# Swapping residues in a nanobody against a bacterial VOC family protein

The target is a VOC family protein from bacteria.

Target sequence: MLTISHIDHIVLTVRDIPVTLEFYARVLGMYAIQFNGKDGMKRVALTFGSQKINLHESGKEIKPSAENVIPGSVDLCLITEIELGQAMDYVRGCNVEIIDGPVERTGATGKLLSFYIRDPDLNLIEIANQI

Starting nanobody, numbered sequentially along the chain: QVQLVESGGGLVQPGGSLRLSCAASGSVATFLTIGWYRQAPGEQRESVASMTIAGNIRYADSVKGRFTISRDNAKNTVALQMNSLKPEDTAVYYCHAFPILRGELGDYWGQGTQVTVSS

Backbone model:
Amino acid sequence: MLTISHIDHIVLTVRDIPVTLEFYARVLGMYAIQFNGKDGMKRVALTFGSQKINLHESGKEIKPSAENVIPGSVDLCLITEIELGQAMDYVRGCNVEIIDGPVERTGATGKLLSFYIRDPDLNLIEIANQI
Amino acid sequence: QVQLVESGGGLVQPGGSLRLSCAASGSVATFLTIGWYRQAPGEQRESVASMTIAGNIRYADSVKGRFTISRDNAKNTVALQMNSLKPEDTAVYYCHAFPILRGELGDYWGQGTQVTVSS
Repeated sequence: MLTISHIDHIVLTVRDIPVTLEFYARVLGMYAIQFNGKDGMKRVALTFGSQKINLHESGKEIKPSAENVIPGSVDLCLITEIELGQAMDYVRGCNVEIIDGPVERTGATGKLLSFYIRDPDLNLIEIANQI
Repeated sequence: QVQLVESGGGLVQPGGSLRLSCAASGSVATFLTIGWYRQAPGEQRESVASMTIAGNIRYADSVKGRFTISRDNAKNTVALQMNSLKPEDTAVYYCHAFPILRGELGDYWGQGTQVTVSS
């Protein structure tokens, strides 16, 4: 029997790594890091809490990869402890459009209060409080 | 090209305080992250404190409550206030920056400044 405890990381395939790093660091407060892979190539990630998002540039994917690596095909839900109204005000101050919300949603452990934005590749990003 | 210059290191007694400063110069206007690492002889370099472009701050567990990172936007400097210093804080402290570069990614390091905590 196999048991999975949690997601450690995901890979986001993007059109422009510096643009994505800037957006996620500025708008979502994530930590951009650079590290060397086992093949000696430089790689980048965004860290937040105890998790990370690895970034691959579209057309230069590190193999093995997902079968259909298409920028803009990702839909993520991110939890914040910042009160949602304050989070929405901050995001608006970053000149990022809120495309929906606040709305209630069903999360993994209970109800969420959420709003939605698009990242530079038009991935859908849900930002939520647990309620 | 980016240059990082640290200052403020020195010898201090246990329980004492030091303030490190890092001045950034060159063609870089914005940093994704900026902060401080340290390395004791024979050890790997470790992150001490970092700040994102959004102002989020991360500390190593060993320094939480004792060290404070801050930024002076007008002077393009970042500082590390180190209080309640312990002998195990003895290390070379490095300023590190991960700037926004056009089409390229880079890490920039200062030359380091020695901090010695000893009776």

All structures and binding outcomes here are computer predictions, not measurements.

## N56K+G103Y

Q: The binder's Asn56, in CDR2, rests against target Gly29 and Tyr31, while Gly103 in CDR3 just grazes target Pro18. What happens when they become lysine and tyrosine?

A: The modelled interface deteriorates sharply, and the starting design remains the parent. The candidate has no reliable placement on the target. Both swaps add bulk that may be hard to accommodate, but their effects cannot be separated.

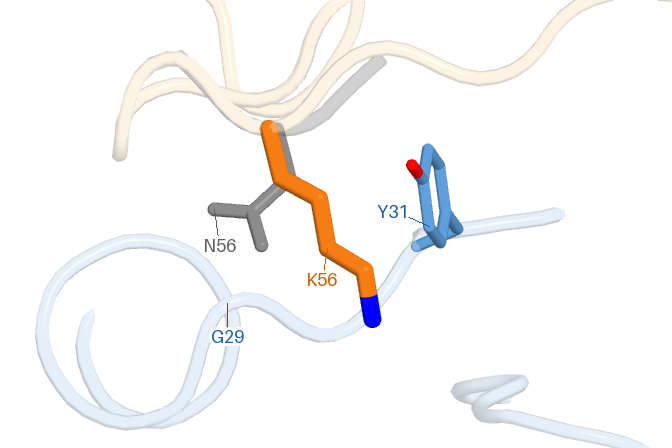
N56K beside target Gly29 and Tyr31, with the old side chain gray, the new one orange and target residues blue. Throughout, dashed lines are the polar contacts of just the one model drawn; the text counts only contacts that most of the models share.

## F98I+D107Q

Q: In CDR3, Phe98 lies across the target strand at Ala32, Ile33 and Gln34, and binder Asp107 brushes that same Gln34. How do isoleucine and glutamine fare in their places?

A: This candidate falls far below the parent, and its position on the target is uncertain. Isoleucine branches close to the backbone and may fit the strand poorly, though the glutamine could also be responsible.

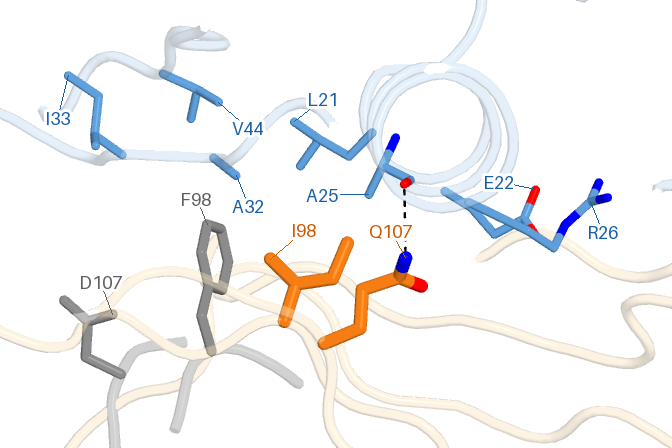
F98I+D107Q, with target residues including Ala32, Ile33 and Val44.

## G103L+L105K

Q: Binder Gly103 skims target Pro18, and binder Leu105 leans on target Val44. What comes of putting leucine at 103 and lysine at 105?

A: A large deterioration follows, leaving no trustworthy model of the complex. Placing a charge against a nonpolar valine could be costly, as could taking a flexible glycine out of CDR3.

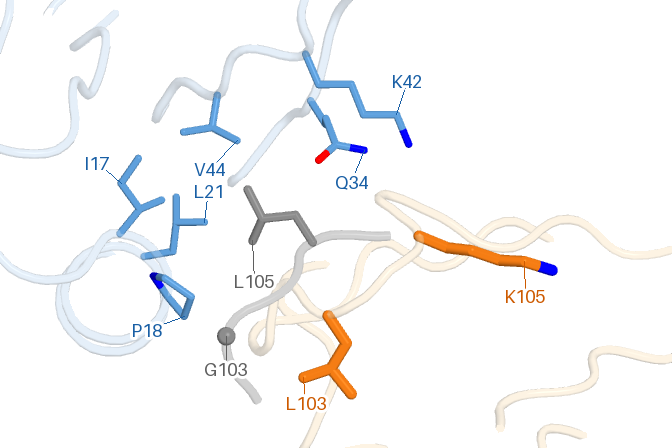
G103L+L105K laid onto the parent's pose, near target Pro18, Leu21, Lys42 and Val44.

## N56G+R58K

Q: Binder Asn56 touches target Gly29 and Tyr31. Its CDR2 neighbor Arg58 lies against Tyr31 and hydrogen-bonds to that residue's backbone and to target Thr47. What if they become glycine and lysine?

A: The modelled interface deteriorates badly, and no dependable arrangement emerges. Removing one side chain and shortening another may strip away too much support around target Tyr31.

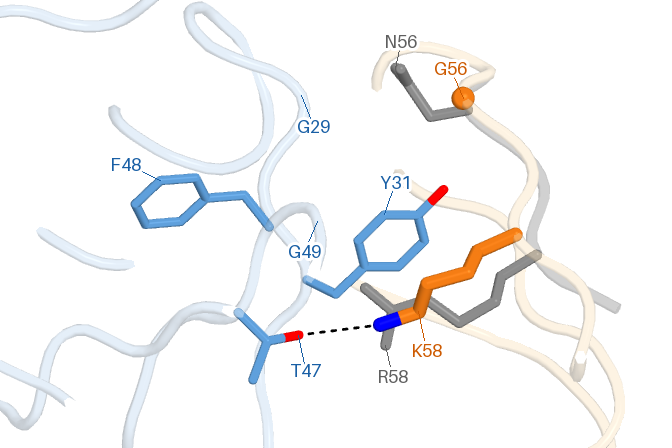
N56G+R58K, with target Gly29, Tyr31 and Thr47.

## T52W

Q: Thr52 in CDR2 sits against target Tyr31. What does tryptophan do here?

A: The candidate fares far worse than the parent and cannot be placed with confidence. This single swap is responsible, probably because the large double ring finds too little room between CDR2 and the target.

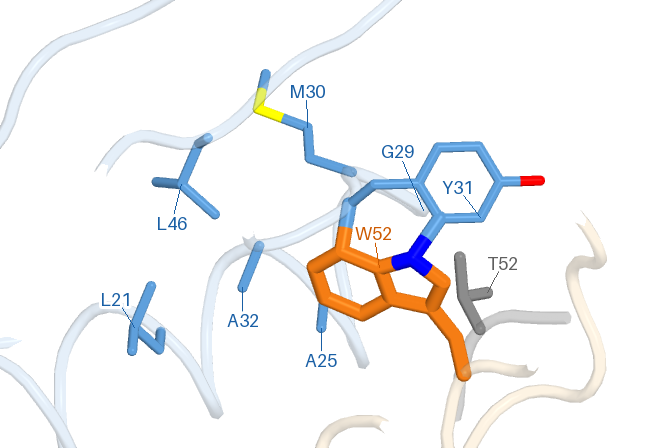
T52W among target residues including Gly29, Met30, Tyr31 and Ala32.

## I57T+D107N

Q: Binder Ile57 makes a backbone hydrogen bond with target Tyr31, and binder Asp107 only just reaches target Gln34. What is the effect of threonine at 57 and asparagine at 107?

A: The modelled interface improves, and this candidate becomes the parent. Both new residues keep the old contacts. Elsewhere, binder Thr33 gains a hydrogen bond to the backbone of target Ala32, and binder Leu105 moves from target Val44 to Leu21. The binder may settle a little differently, but the contacts do not reveal which swap helps.

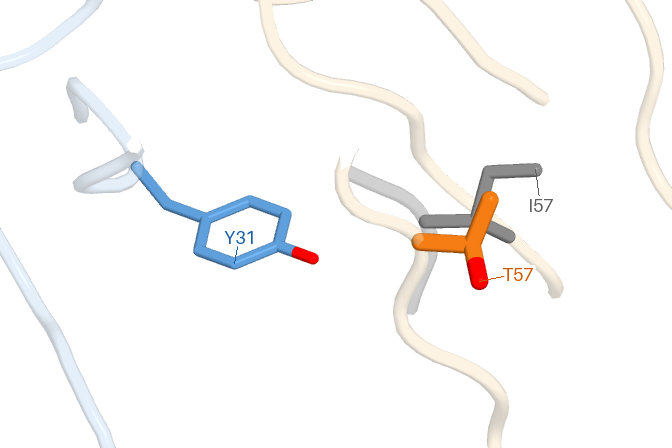
I57T next to target Tyr31.

## R58K

Q: Binder Arg58 still lies on target Tyr31, with a backbone hydrogen bond there and another bond to target Thr47. How does lysine fare as the only swap?

A: The modelled interface deteriorates, so arginine stays. Lys58 still touches the tyrosine but loses both hydrogen bonds. Positive charge alone seems insufficient, since lysine lacks the reach and multiple donors of arginine's flat guanidinium group.

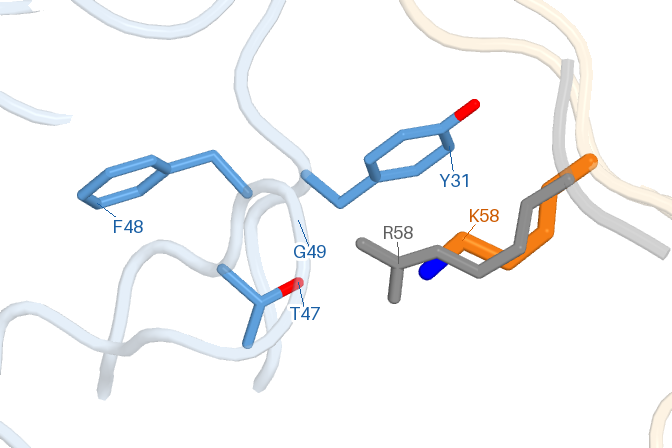
R58K, with target Tyr31, Thr47, Phe48 and Gly49.

## T33P+I100W

Q: Thr33 in CDR1 contacts target Tyr31 and Ala32, hydrogen-bonding to the latter's backbone. Ile100 in CDR3 meets target Glu22. What follows from proline at 33 and tryptophan at 100?

A: The result is a steep deterioration, with no clear binding geometry. Proline has no hydrogen bond donor and constrains the backbone, while tryptophan demands extra space. Either could disrupt the fit.

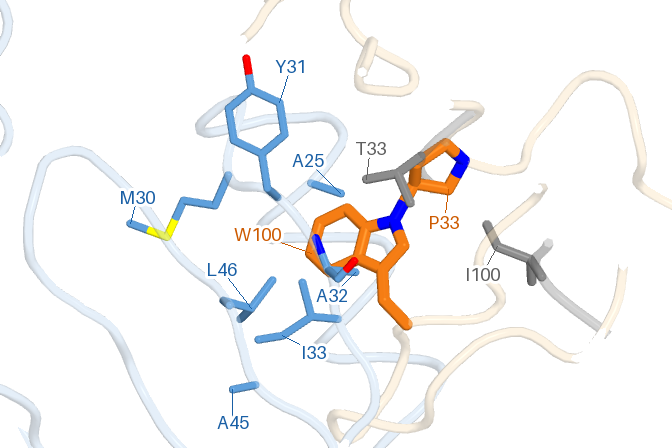
T33P+I100W laid onto the parent's pose, with target residues including Tyr31, Ala32 and Ile33.

## S50V+F98L

Q: Ser50 in CDR2 makes glancing contact with target Tyr31, and binder Phe98 covers target Ala32, Ile33 and Gln34. How do valine and leucine compare?

A: Together they improve the modelled interface, and both pass into the new parent. Val50 still only grazes the tyrosine, and Leu98 keeps target Ala32 and Ile33. Binder Ile100 picks up target Pro18 and binder Leu105 picks up target Gln34, while binder Thr33 and Arg58 lose their backbone hydrogen bonds. Better nonpolar packing may outweigh those losses, though neither swap can be credited alone.

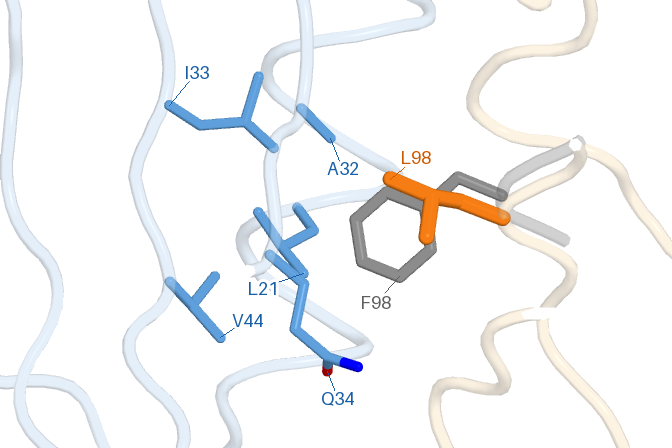
F98L, with target Leu21, Ala32, Ile33, Gln34 and Val44.

## L105F

Q: Binder Leu105 now touches target Leu21 and Gln34. What does a phenylalanine ring change?

A: The modelled interface deteriorates, and leucine is kept. Phe105 retains both contacts and also reaches target Ile17, Pro18 and Val44, so the contacts do not explain the loss. The rigid ring might strain the loop even as it covers more surface.

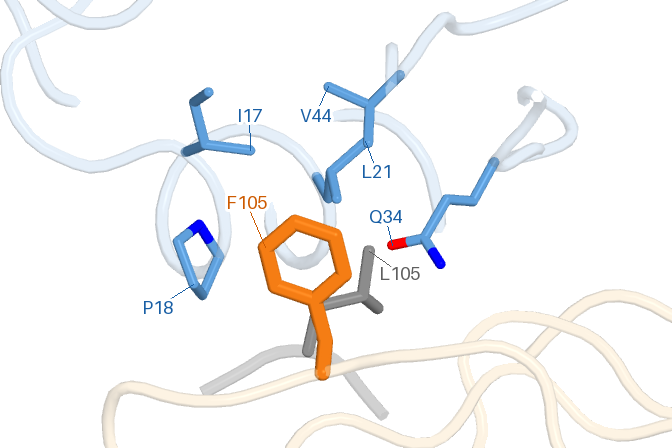
L105F amid target Ile17, Pro18, Leu21, Gln34 and Val44.

## G103R

Q: Binder Gly103 has only a faint contact with target Pro18. What happens with arginine in its place?

A: The candidate falls behind the parent. Arg103 forms a salt bridge with target Asp16, and binder Leu105 regains target Val44, yet neither is enough. Salt bridges at a protein's surface often yield little because water competes for both charges, and the loop may need glycine's freedom to bend.

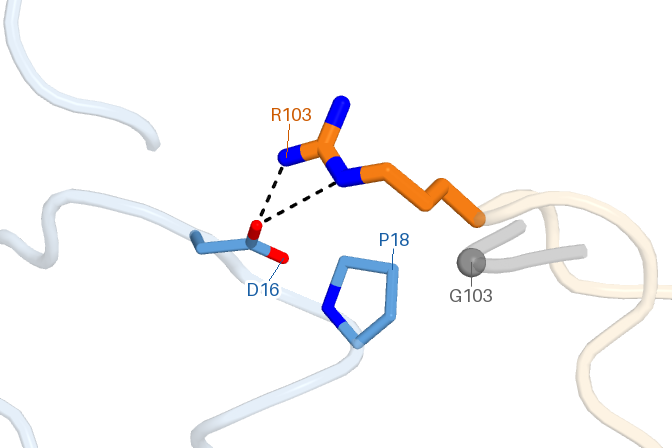
G103R, with target Asp16 and Pro18.

## I53L+I100P

Q: Ile53 in CDR2 rests on a target helix at Ala25 and Arg26, and binder Ile100 meets target Pro18. How does the design respond to leucine at 53 and proline at 100?

A: Its modelled interface deteriorates severely, and the contacts can no longer be read reliably. Proline may distort CDR3, or leucine's different branching may suit the helix less well.

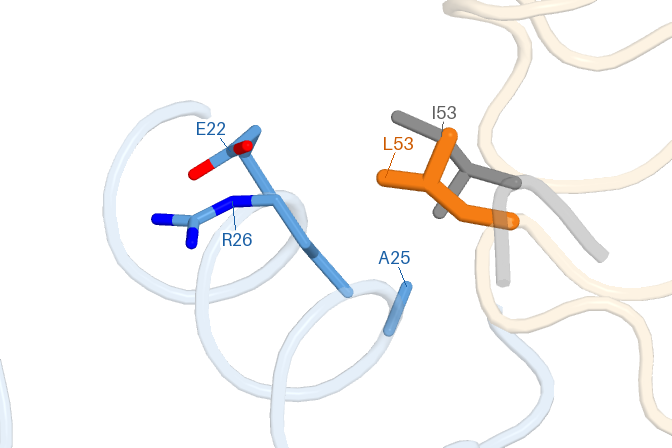
I53L beside target Glu22, Ala25 and Arg26.

## T52N

Q: Binder Thr52 still sits against target Tyr31. What does asparagine do here?

A: The modelled interface improves greatly, making this candidate the parent. Asn52 keeps the tyrosine contact and hydrogen-bonds to the backbone of Gly29 and Met30 in a target loop. Binder Asn107 also takes over from Leu105 against target Gln34. The likely reason for the gain is that a compact amide reaches backbone groups that threonine cannot, without tryptophan's bulk.

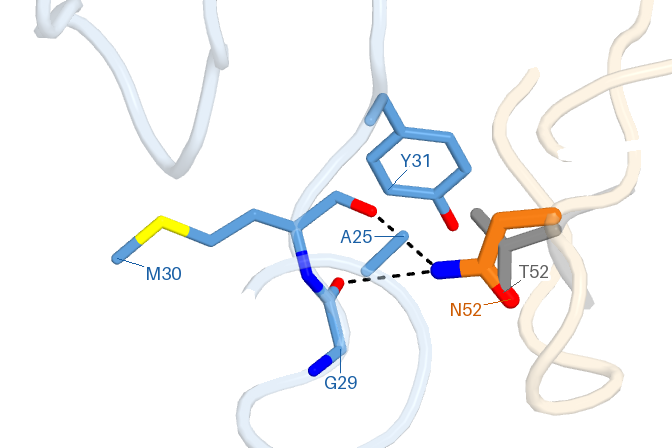
T52N, with target Ala25, Gly29, Met30 and Tyr31.

## G103A

Q: Binder Gly103 remains in light contact with target Pro18. What difference does alanine's single methyl group make?

A: The modelled interface deteriorates, so glycine stays. Ala103 makes no lasting contact, binder Ile100 loses target Pro18, and binder Asn107 trades its packing against target Gln34 for a hydrogen bond to that residue's backbone. Since both alanine and arginine do worse here, CDR3 probably depends on a shape that glycine adopts most easily.

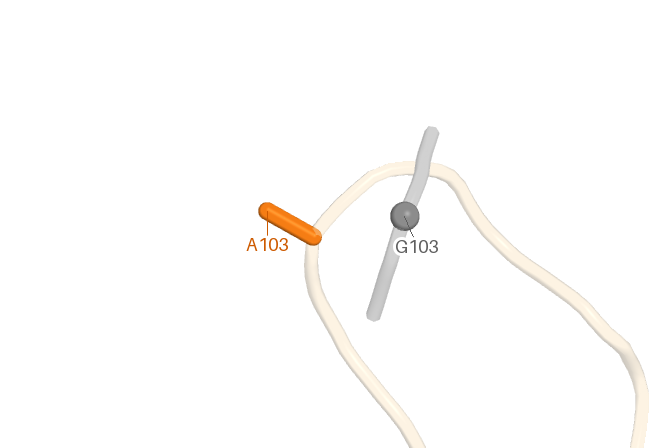
G103A, with the parent laid onto the new pose and no target residue near enough to draw.

## T57Y

Q: Binder Thr57 holds target Tyr31 through a backbone hydrogen bond. What if it becomes tyrosine?

A: The modelled interface is essentially unchanged, and the parent keeps threonine. Tyr57 makes the same bond, as isoleucine does in the starting design. Because that bond uses the backbone, the side chain appears to matter little.

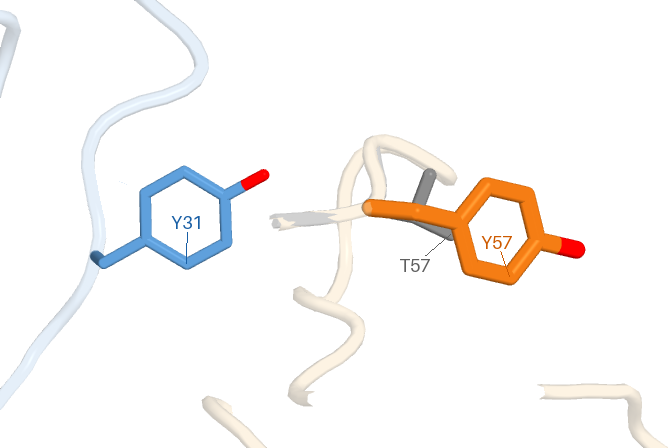
T57Y next to target Tyr31.

## L32R+N107K

Q: Leu32 in CDR1 nestles among target Leu21, Glu22 and Ala32, while binder Asn107 lies against target Gln34. How do arginine at 32 and lysine at 107 fare?

A: They bring a large deterioration, with no convincing placement of the binder. Despite the nearby glutamate, arginine may be ill suited to a largely nonpolar spot between helix and strand. The lysine may contribute too.

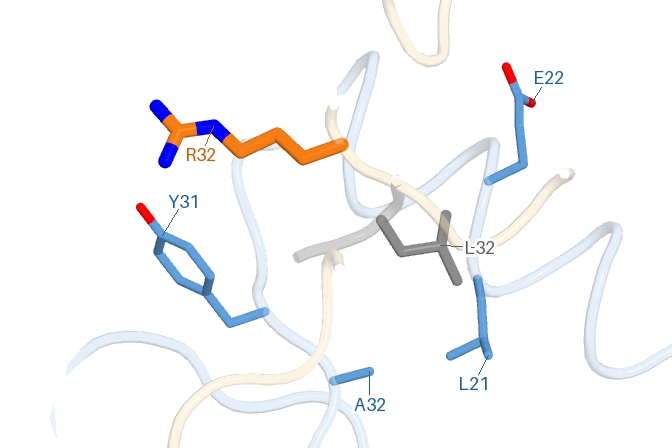
L32R, with target Leu21, Glu22, Tyr31 and Ala32.

## I53V

Q: Binder Ile53 lies on target Ala25 and Arg26. What is the effect of trimming it to valine?

A: The modelled interface holds about level, and isoleucine stays. Val53 touches the same two helix residues, which suggests that isoleucine's extra carbon adds little.

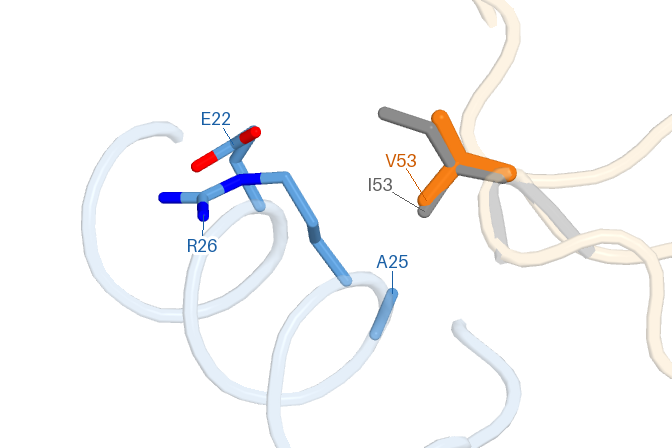
I53V beside target Glu22, Ala25 and Arg26.

## S50V+T52N+I57T+F98L+D107N

The best design overall is the T52N candidate, which carries these five swaps. Its modelled interface is confidently placed and far better than that of the starting nanobody.

Final sequence: QVQLVESGGGLVQPGGSLRLSCAASGSVATFLTIGWYRQAPGEQRESVAVMNIAGNTRYADSVKGRFTISRDNAKNTVALQMNSLKPEDTAVYYCHALPILRGELGNYWGQGTQVTVSS

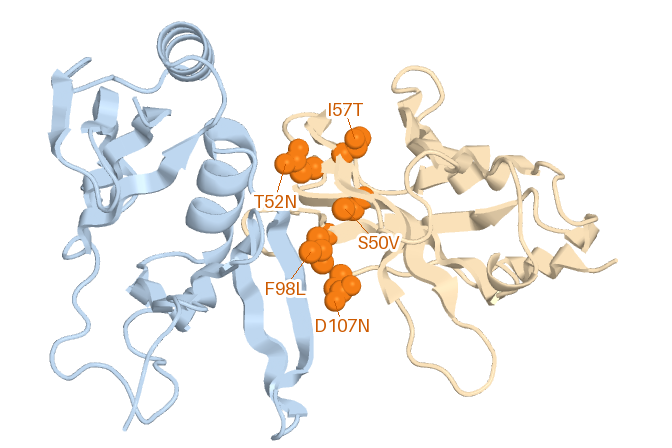
The whole final complex, with the target pale blue, the binder pale orange and the side chains that differ from the start as orange spheres.

## What this target wants from a binder

The predictions favor a binder that surrounds target Tyr31, here with Thr33, Val50, Asn52 and Arg58. The clearest preferences are a small amide at binder position 52, bonding to the backbone of target Gly29 and Met30, and arginine at 58, reaching target Thr47. Binder position 57 supplies a backbone bond and accepts threonine or tyrosine.

Around this center, the models favor medium-sized nonpolar side chains. Binder Leu32, Ile100, Leu105 and an isoleucine or valine at 53 line the target helix from Pro18 to Arg26. Binder Leu98 covers target Ala32 and Ile33, with neutral Asn107 against target Gln34, although neither binder residue is tested alone.

The predictions argue against replacing binder Gly103, against tryptophan at 52 or phenylalanine at 105, and against lysine at 58. Prolines at 33 or 100 and positive charges at 32 or 105 also look risky, though that evidence comes only from paired swaps. On this target, extra contacts or a new salt bridge do not by themselves improve predicted binding.